Student: The target is human abasic site processing protein HMCES: CGRTSCHLPRDVLTRACAYQDRRGQQRLPEWRDPDKYCPSYNKSPQSNSPVLLSRLHFEKDADSSERIIAPMRWGLVPSWFKESDPSKLQFNTTNCRSDTVMEKRSFKVPLGKGRRCVVLADGFYEWQRCQGTNQRQPYFIYFPQIKTEKSGSIGAADSPENWEKVWDNWRLLTMAGIFDCWEPPEGGDVLYSYTIITVDSCKGLSDIHHRMPAILDGEEAVSKWLDFGEVSTQEALKLIHPTENITFHAVSSVVNNSRNNTPECLAPV

The starting binder is a nanobody: EVQLVESGGRLVRTGGSLRLSCAASGFTFSTYAMGWFRQAPGKEREVVAAISWSGGITWHADFVKGRFTISRDNAKNTVYLQMNSLKPEDTAVYYCAAKSYYFYDSPKEYDYWGQGTQVTVSS

A model of the two together, with the target as the first chain:
Amino acid sequence: CGRTSCHLPRDVLTRACAYQDRRGQQRLPEWRDPDKYCPSYNKSPQSNSPVLLSRLHFEKDADSSERIIAPMRWGLVPSWFKESDPSKLQFNTTNCRSDTVMEKRSFKVPLGKGRRCVVLADGFYEWQRCQGTNQRQPYFIYFPQIKTEKSGSIGAADSPENWEKVWDNWRLLTMAGIFDCWEPPEGGDVLYSYTIITVDSCKGLSDIHHRMPAILDGEEAVSKWLDFGEVSTQEALKLIHPTENITFHAVSSVVNNSRNNTPECLAPV
Amino acid sequence: EVQLVESGGRLVRTGGSLRLSCAASGFTFSTYAMGWFRQAPGKEREVVAAISWSGGITWHADFVKGRFTISRDNAKNTVYLQMNSLKPEDTAVYYCAAKSYYFYDSPKEYDYWGQGTQVTVSS
Repeated sequence: CGRTSCHLPRDVLTRACAYQDRRGQQRLPEWRDPDKYCPSYNKSPQSNSPVLLSRLHFEKDADSSERIIAPMRWGLVPSWFKESDPSKLQFNTTNCRSDTVMEKRSFKVPLGKGRRCVVLADGFYEWQRCQGTNQRQPYFIYFPQIKTEKSGSIGAADSPENWEKVWDNWRLLTMAGIFDCWEPPEGGDVLYSYTIITVDSCKGLSDIHHRMPAILDGEEAVSKWLDFGEVSTQEALKLIHPTENITFHAVSSVVNNSRNNTPECLAPV
Repeated sequence: EVQLVESGGRLVRTGGSLRLSCAASGFTFSTYAMGWFRQAPGKEREVVAAISWSGGITWHADFVKGRFTISRDNAKNTVYLQMNSLKPEDTAVYYCAAKSYYFYDSPKEYDYWGQGTQVTVSS
């Protein structure tokens, strides 16, 4: 998983993240660094994307079931990194394999500190290698959405009016992530960065790609992954598995260029 | 405390019309999708219609399509079900339900429920 869409305006995204705390109280997540949120149909590694994490990471004695939403850099920069430029990191931290997460210091250490987050997206992209050519077919992959009277499928809404209405009822994809906090040696703000945990693809995606993000399907899974105050690392890792509750459609090659940020990136072909 | 209070259910003749209302309180109504469900005796609760938080997207079950219309008024914290061309098969208790942000066709997805209002359609 190396490309996502997360395009909703901040206020709409916040509403889509409404949740209940452990007492059943309806809440919206509180933003940190909201000005770093850059909505786009075409997010790539090193860009900022919004994640959910427990309030307990920021406030002593906070209710660990309360959620913060914050933009973080995609591509985990370990707290022990010594160089001044994160691009000099000599290994890829865009993703973290679930089968080796407890063996890799870059992921094991922050995970042991309870640094679990939920990575938000409209959905993600994967490229299928086509037999007999070097061409690759991009797909947009997302939670199944109920078909509505005005939206049928993504891209059926070719006008801006219809598009806006499709997203009013969109279930955001929720992926399991690990984050870390790095203090630049030259000073400045602490860098928050994340990796997406991956698993073997479910049967439904295996013809597209052999790996998929670990998807947290439903509020119970999301709450348990976030709540490092009440849910141990060992219990949280039981949430990490493939899911078949996923759908997809083919998209045009417009998405191949990460500078393209238009609805055409995820429109079905 | 969250409350959903349905009203408007009564006895009507076949072919008649009825408008149900559901008044909501105790949560931010304009951020919730709303649904109408029904349950006849001995049957499972089934979704009848649903509407997005903004009111811009609706869904109606095939068995009511063209006859029932869901709508909402966010200024009044109220969701409505206009029921036309009523049939005896529409006899049921009708429930209002709320789900944060998006609606779905499964009752298990909904966070809050009203107590229901009885609709009876006589032949």

Which site are we considering?

Tutor: It spans target residues from Arg15 to Leu28, the Ile146 to Ser151 loop, a helix and loop from Glu164 to Arg171, and Asp217, Gly218 and Asn245. All structures and binding effects here are computed, not measured. Numbering is sequential along each chain, without an antibody scheme, and CDR1 to CDR3 are the nanobody's binding loops.

Student: What happens with arginine in place of Ile57 in CDR2, plus glutamate in place of Tyr102 and asparagine in place of Asp111 in CDR3?

Tutor: Predicted binding stays equally poor. Neither this variant nor the start has a reliable placement on HMCES, so the start remains the incumbent, our best design so far.

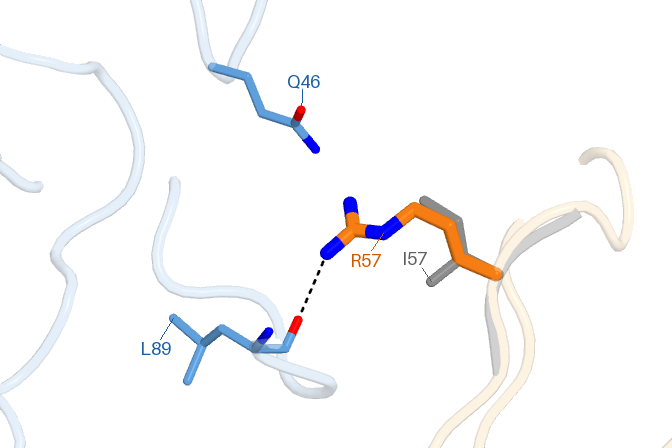
Arginine in place of Ile57 near target Gln46 and Leu89, with the old binder overlaid on the new pose (old side chain gray, new orange, target residues blue). Dashes in these pictures mark polar contacts in a single prediction; some don't hold up in repeat predictions, and the text doesn't count them.

Student: And glutamine in place of Tyr102 with serine in place of Tyr104?

Tutor: This is expected to bind just as poorly. Its position is also uncertain, leaving no contacts to interpret.

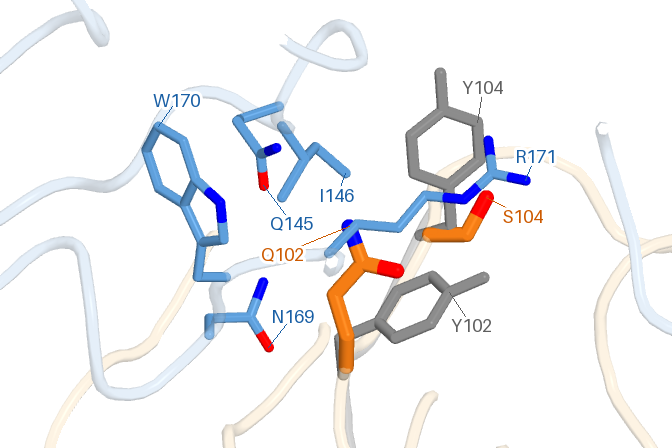
Glutamine in place of Tyr102 and serine in place of Tyr104, with target Ile146, Asn169 and Trp170.

Student: What about tyrosine in place of Trp59 in CDR2, glutamine in place of Tyr102 and asparagine in place of Asp111?

Tutor: The modelled interface improves greatly, making this the incumbent. A definite pose emerges, with Tyr59 against target Ile146. Gln102 fits against target Ala16 and Asn169 and hydrogen-bonds to the Trp170 backbone, while Asn111 bonds to target Gln20 and Gln26. Amides both donate and accept hydrogen bonds, which may suit these polar partners, but no replacement is isolated.

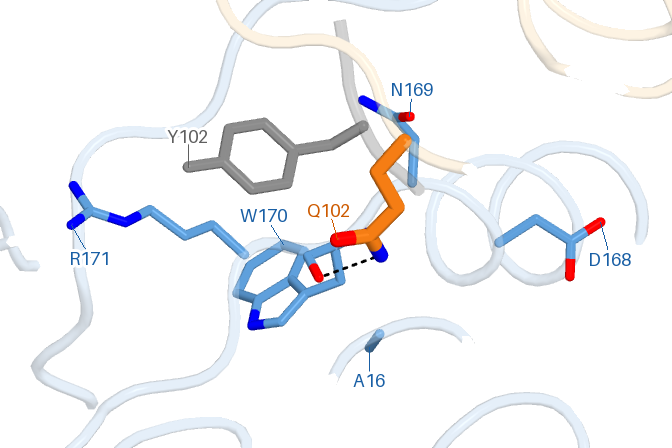
Glutamine in place of Tyr102, with target Ala16, Asn169 and Trp170.

Student: Suppose we put tryptophan in place of Tyr59, serine in place of Gln102 and aspartate in place of Asn111?

Tutor: That is expected to be a far weaker binder, with no dependable pose. It amounts to the start with Ser102, so merely removing the large tyrosine there seems insufficient.

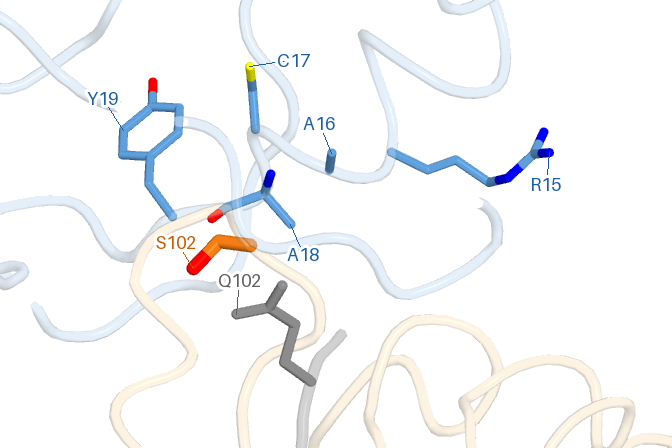
Serine in place of Gln102 near target Arg15 to Tyr19, with the old binder overlaid on the new pose.

Student: How about tyrosine in place of Thr58 and serine in place of Tyr59?

Tutor: The modelled interface deteriorates sharply. Thr58 holds target Glu149 through backbone and side-chain hydrogen bonds. In the variant, Tyr58 lies against target Ile146, Ile57 and Ser59 bond to target Glu149, and the binder's Gly55 and Gly56 lose their bonds to target Ser151. CDR2 appears to slip by one residue into a poorer pairing.

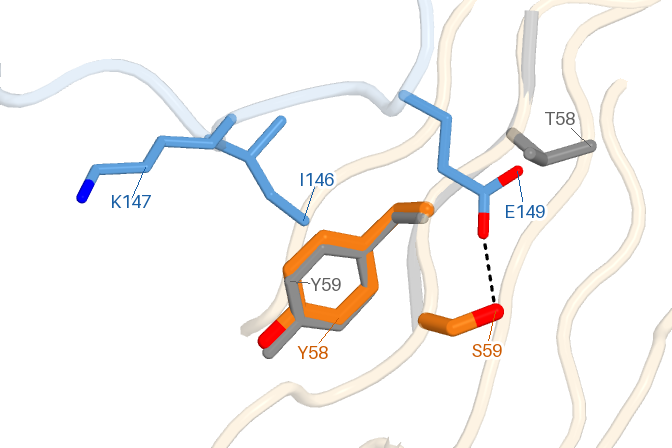
Tyrosine in place of Thr58 and serine in place of Tyr59 near target Ile146 and Glu149, with the old binder overlaid on the new pose.

Student: And aspartate in place of Gly56, tryptophan in place of Tyr59 and aspartate in place of Asn111?

Tutor: A slightly weaker binder is expected. Asp56 lacks glycine's backbone bond to target Ser151. Trp59 still covers target Ile146, and Asp111 bonds to target Gln26 but no longer Gln20. Since the pose survives both reversions, Gln102 probably matters most in the earlier gain.

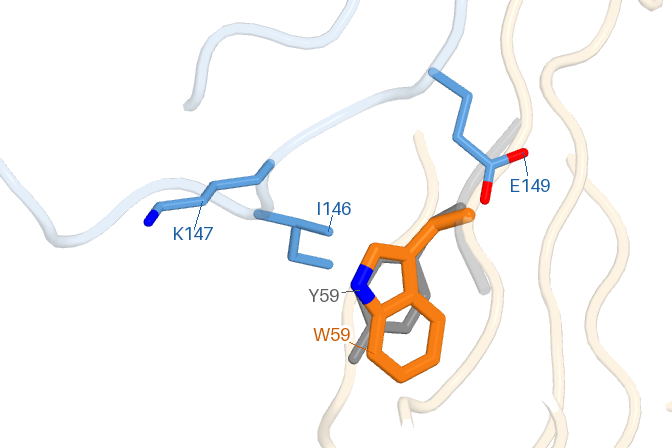
Tryptophan in place of Tyr59, with target Ile146, Lys147 and Glu149.

Student: What of aspartate in place of Thr28 in CDR1, glutamate in place of Ser54 in CDR2 and arginine in place of Lys99 in CDR3?

Tutor: This is expected to be a stronger binder and becomes the incumbent. The contacts don't explain why. Position 28 still has no steady partner, position 99 still grazes target Ala18, and Glu54 approaches the similarly charged target Asp168.

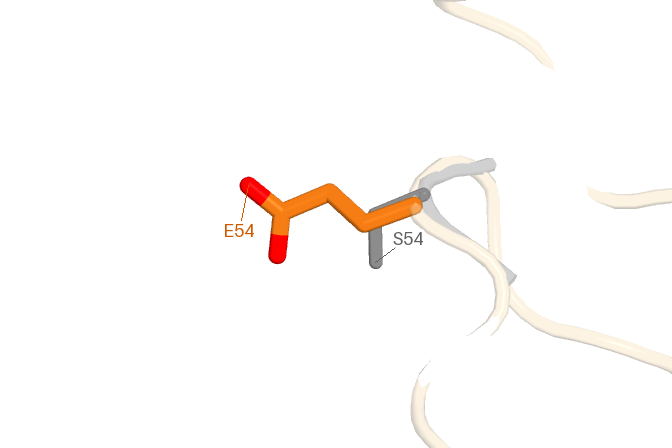
Glutamate in place of Ser54, with no target residue near enough to draw.

Student: Then histidine in place of both Glu54 and Arg99?

Tutor: The modelled interface deteriorates. His54 removes the like-charge pairing with target Asp168, but His99 leaves target Ala18, and the binder's Asn111 loses its bond to target Gln20. Arg99 may help position CDR3.

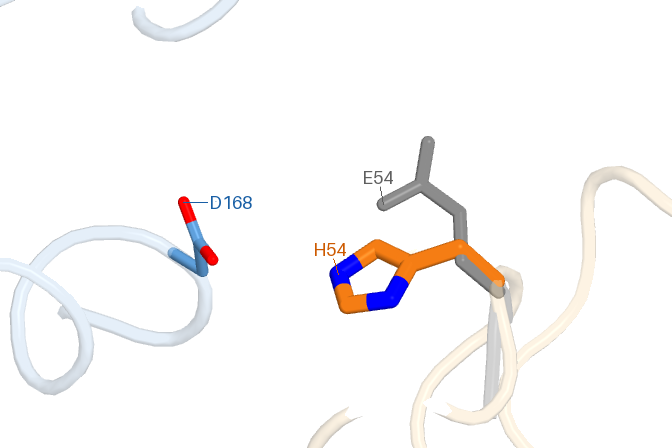
Histidine in place of Glu54, with target Asp168.

Student: What about histidine in place of Glu54 with tryptophan in place of Phe103 in CDR3?

Tutor: A far weaker binder is predicted, although His54 bonds to target Glu164 and Asp168. Phe103 nestles against target Ile146, Thr148 and Asn169. Tryptophan loses the Thr148 contact, and CDR2 loses bonds to target Glu149 and Ser151. The larger ring may disturb the pairing with that loop.

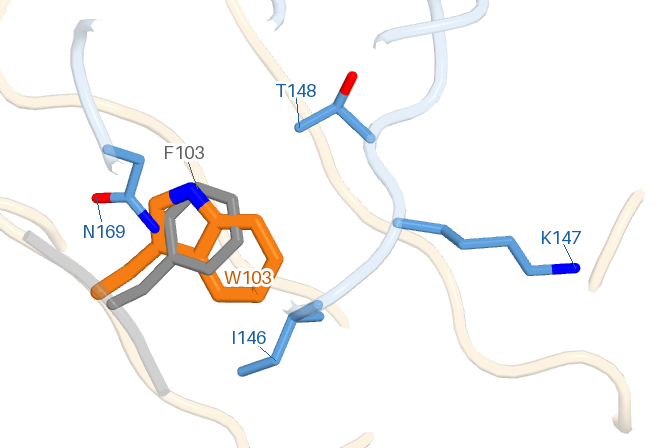
Tryptophan in place of Phe103, with target Ile146, Thr148 and Asn169.

Student: And histidine in place of both Glu54 and Tyr59?

Tutor: The modelled interface holds about level, so the incumbent stays. His54 bonds to target Asp168, while His59 keeps a ring against target Ile146 and bonds to the Lys147 backbone. Extra hydrogen bonds need not help, perhaps because they displace bonds to water.

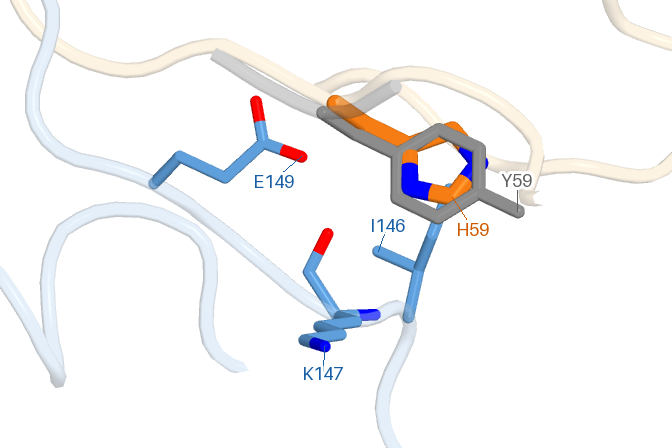
Histidine in place of Tyr59, with target Ile146, Lys147 and Glu149.

Student: How does histidine in place of Glu54 fare with phenylalanine in place of Tyr101 in CDR3?

Tutor: It is expected to be a weaker binder. His54 has no steady partner, and either ring at 101 rests on target Arg15 and Leu28. As His54 is tolerated in the previous variant, the missing hydroxyl may matter, though the contacts don't show how.

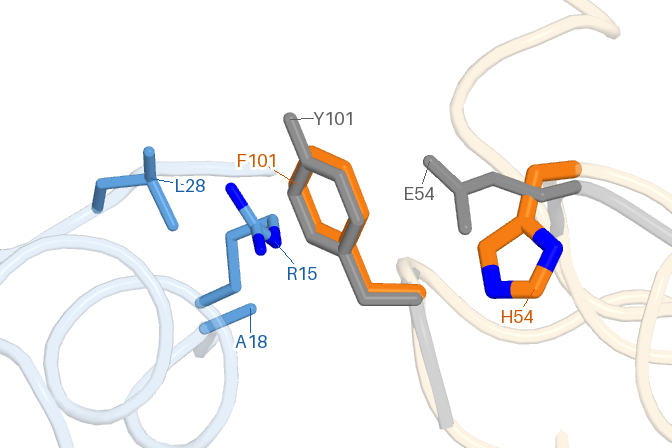
Phenylalanine in place of Tyr101 and histidine in place of Glu54, with target Arg15, Ala18 and Leu28.

Student: What does arginine in place of Glu54 do alone?

Tutor: Predicted binding hardly changes. Arginine trades the like charge near target Asp168 for glancing contact with Glu161 and Glu164, so charge at binder position 54 seems unimportant.

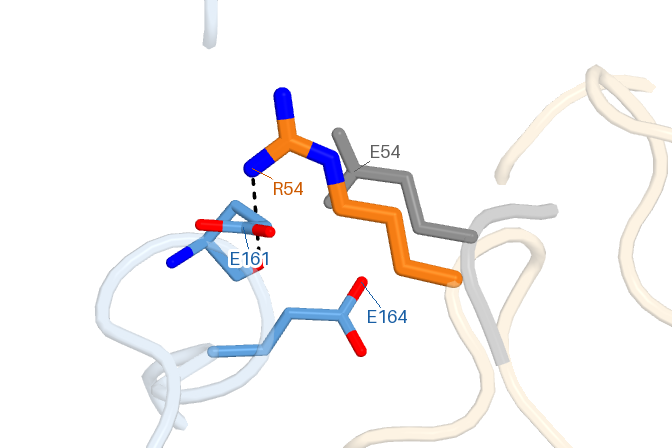
Arginine in place of Glu54, with target Glu161 and Glu164.

Student: Consider histidine in place of Glu54 and, in CDR3, proline in place of Ser100, arginine in place of Ser106 and aspartate in place of Glu109.

Tutor: The modelled interface improves, and all four carry forward. Pro100 sits against target Ala18 and Gln26, which serine only brushes, and may stiffen CDR3. Where Ser106 has no partner, Arg106 forms a salt bridge with target Asp217, despite the target's positive Arg171 nearby. His54 and Asp109 make only marginal contact. The packing and salt bridge are plausible causes, but neither is isolated.

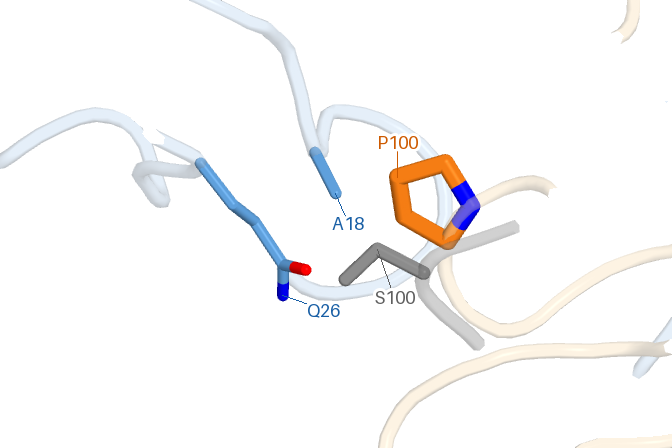
Proline in place of Ser100, with target Ala18 and Gln26.

Student: What about alanine in place of Ser52 in CDR2, with serine in place of both Arg106 and Asn111?

Tutor: A weaker binder is expected. Position 52 has no steady contact either way. Ser111 loses the hydrogen bond to target Gln20, and Ser106 loses the bridge to target Asp217. The binder's Lys108 takes over that bridge, apparently without making up the losses.

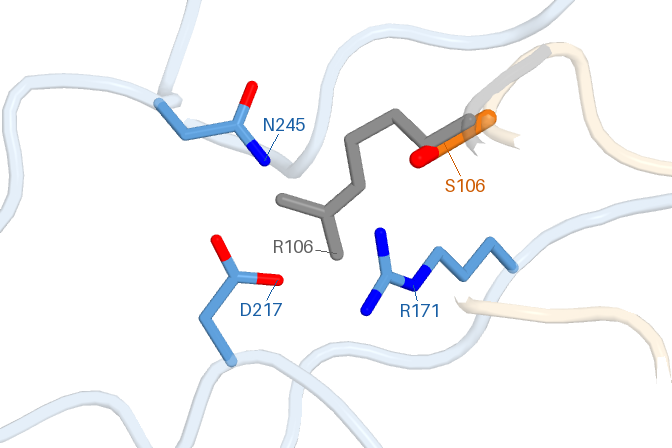
Serine in place of Arg106, with target Arg171, Asp217 and Asn245.

Student: And alanine in place of Ser52, valine in place of Arg99 and serine in place of Arg106?

Tutor: Here the modelled interface deteriorates too. The bridge to target Asp217 disappears, and the binder's Asn111 and Tyr112 lose their bonds to target Gln20. Both variants suggest these contacts matter, although they also share Ala52, which could alter loop shape.

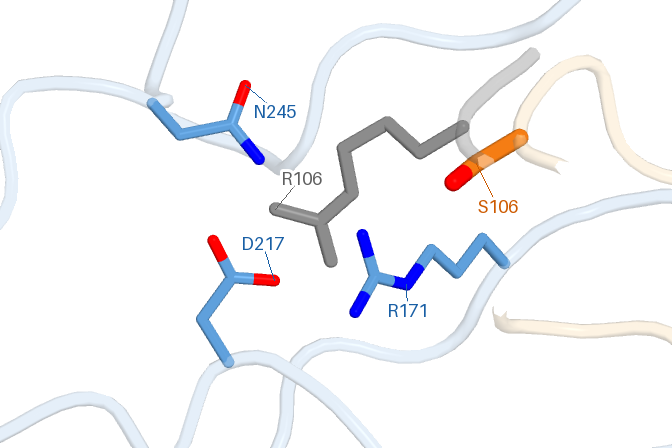
Serine in place of Arg106, with target Arg171, Asp217 and Asn245.

Student: What follows from methionine in place of Phe103, glutamate in place of Asp105 and serine in place of Lys108?

Tutor: The modelled interface improves slightly, giving a new incumbent. Met103 keeps target Ile146 and Asn169 but loses Thr148. Glu105 meets target Ile146 as aspartate does, and Ser108 gives up a faint contact with target Asp217. Nothing here clearly explains the gain.

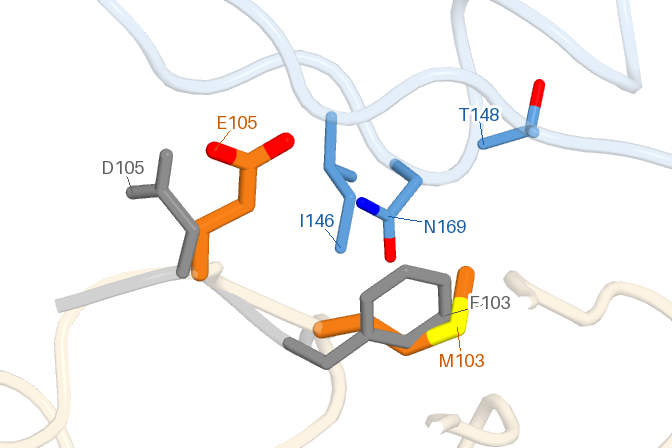
Methionine in place of Phe103 and glutamate in place of Asp105, with target Ile146, Thr148 and Asn169.

Student: How about lysine in place of Thr58?

Tutor: Expected binding is about the same, and the incumbent stays. The side-chain bond to target Glu149 goes but the backbone bond remains, suggesting that backbone pairing matters more.

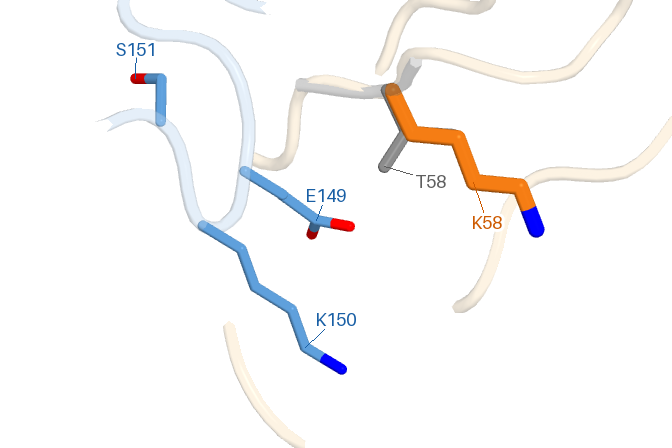
Lysine in place of Thr58, with target Glu149, Lys150 and Ser151.

Student: And isoleucine in place of Met103 with threonine in place of Ser108?

Tutor: The modelled interface is comparable, so neither is kept. Ile103 packs against target Ile146 and Thr148 and retains its backbone bond to Asn169, while Thr108 finds no steady partner. Several hydrophobic shapes apparently fit at 103.

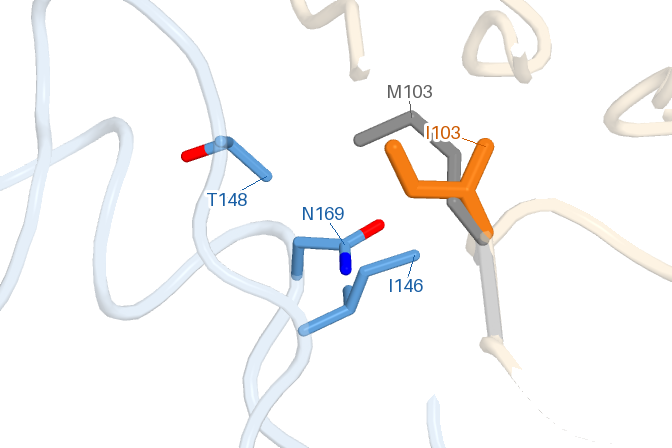
Isoleucine in place of Met103, with target Ile146, Thr148 and Asn169.

Student: What about histidine in place of Ile57?

Tutor: Predicted binding is essentially unchanged. Isoleucine lies against target Thr148, Lys165 and Asp168, whereas histidine meets target Glu164 and hydrogen-bonds to Asp168. The new polar contact may simply offset lost packing.

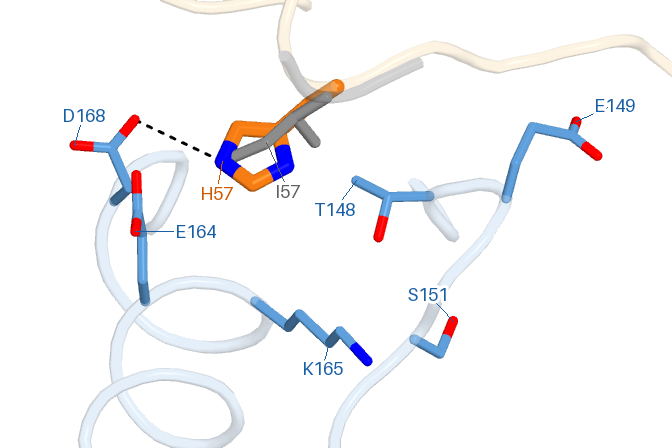
Histidine in place of Ile57, with target Thr148, Glu164, Lys165 and Asp168.

Student: Which design is best overall?

Tutor: The incumbent that introduces Met103, Glu105 and Ser108: EVQLVESGGRLVRTGGSLRLSCAASGFDFSTYAMGWFRQAPGKEREVVAAISWHGGITYHADFVKGRFTISRDNAKNTVYLQMNSLKPEDTAVYYCAARPYQMYERPSDYNYWGQGTQVTVSS

It also carries Asp28, His54, Tyr59, Arg99, Pro100, Gln102, Arg106, Asp109 and Asn111. Its interface is confidently modelled, and it is expected to be a far stronger binder than the start.

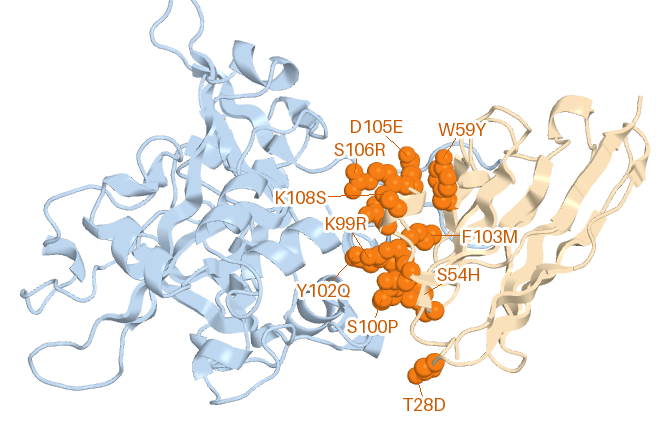
The final complex, with HMCES pale blue, the nanobody pale orange and side chains that differ from the start as orange spheres.

Student: So what does this target want from a binder?

Tutor: In CDR3, the predictions favor glutamine at 102 to reach the target's Trp170 backbone, tyrosine at 101 against target Arg15, and a hydrophobic residue such as methionine, phenylalanine or isoleucine at 103 against target Ile146. Grouped replacements also support proline at 100 against target Ala18, arginine at 106 for target Asp217 and asparagine at 111 for target Gln20.

In CDR2, they favor backbone pairing of Gly56 and position 58 with target Ser151 and Glu149, plus a ring at 59 over target Ile146. Positions 54 and 57 seem more forgiving. The variants to avoid include those with tryptophan at 103, or tyrosine at 58 with serine at 59, where that modelled pairing is disrupted.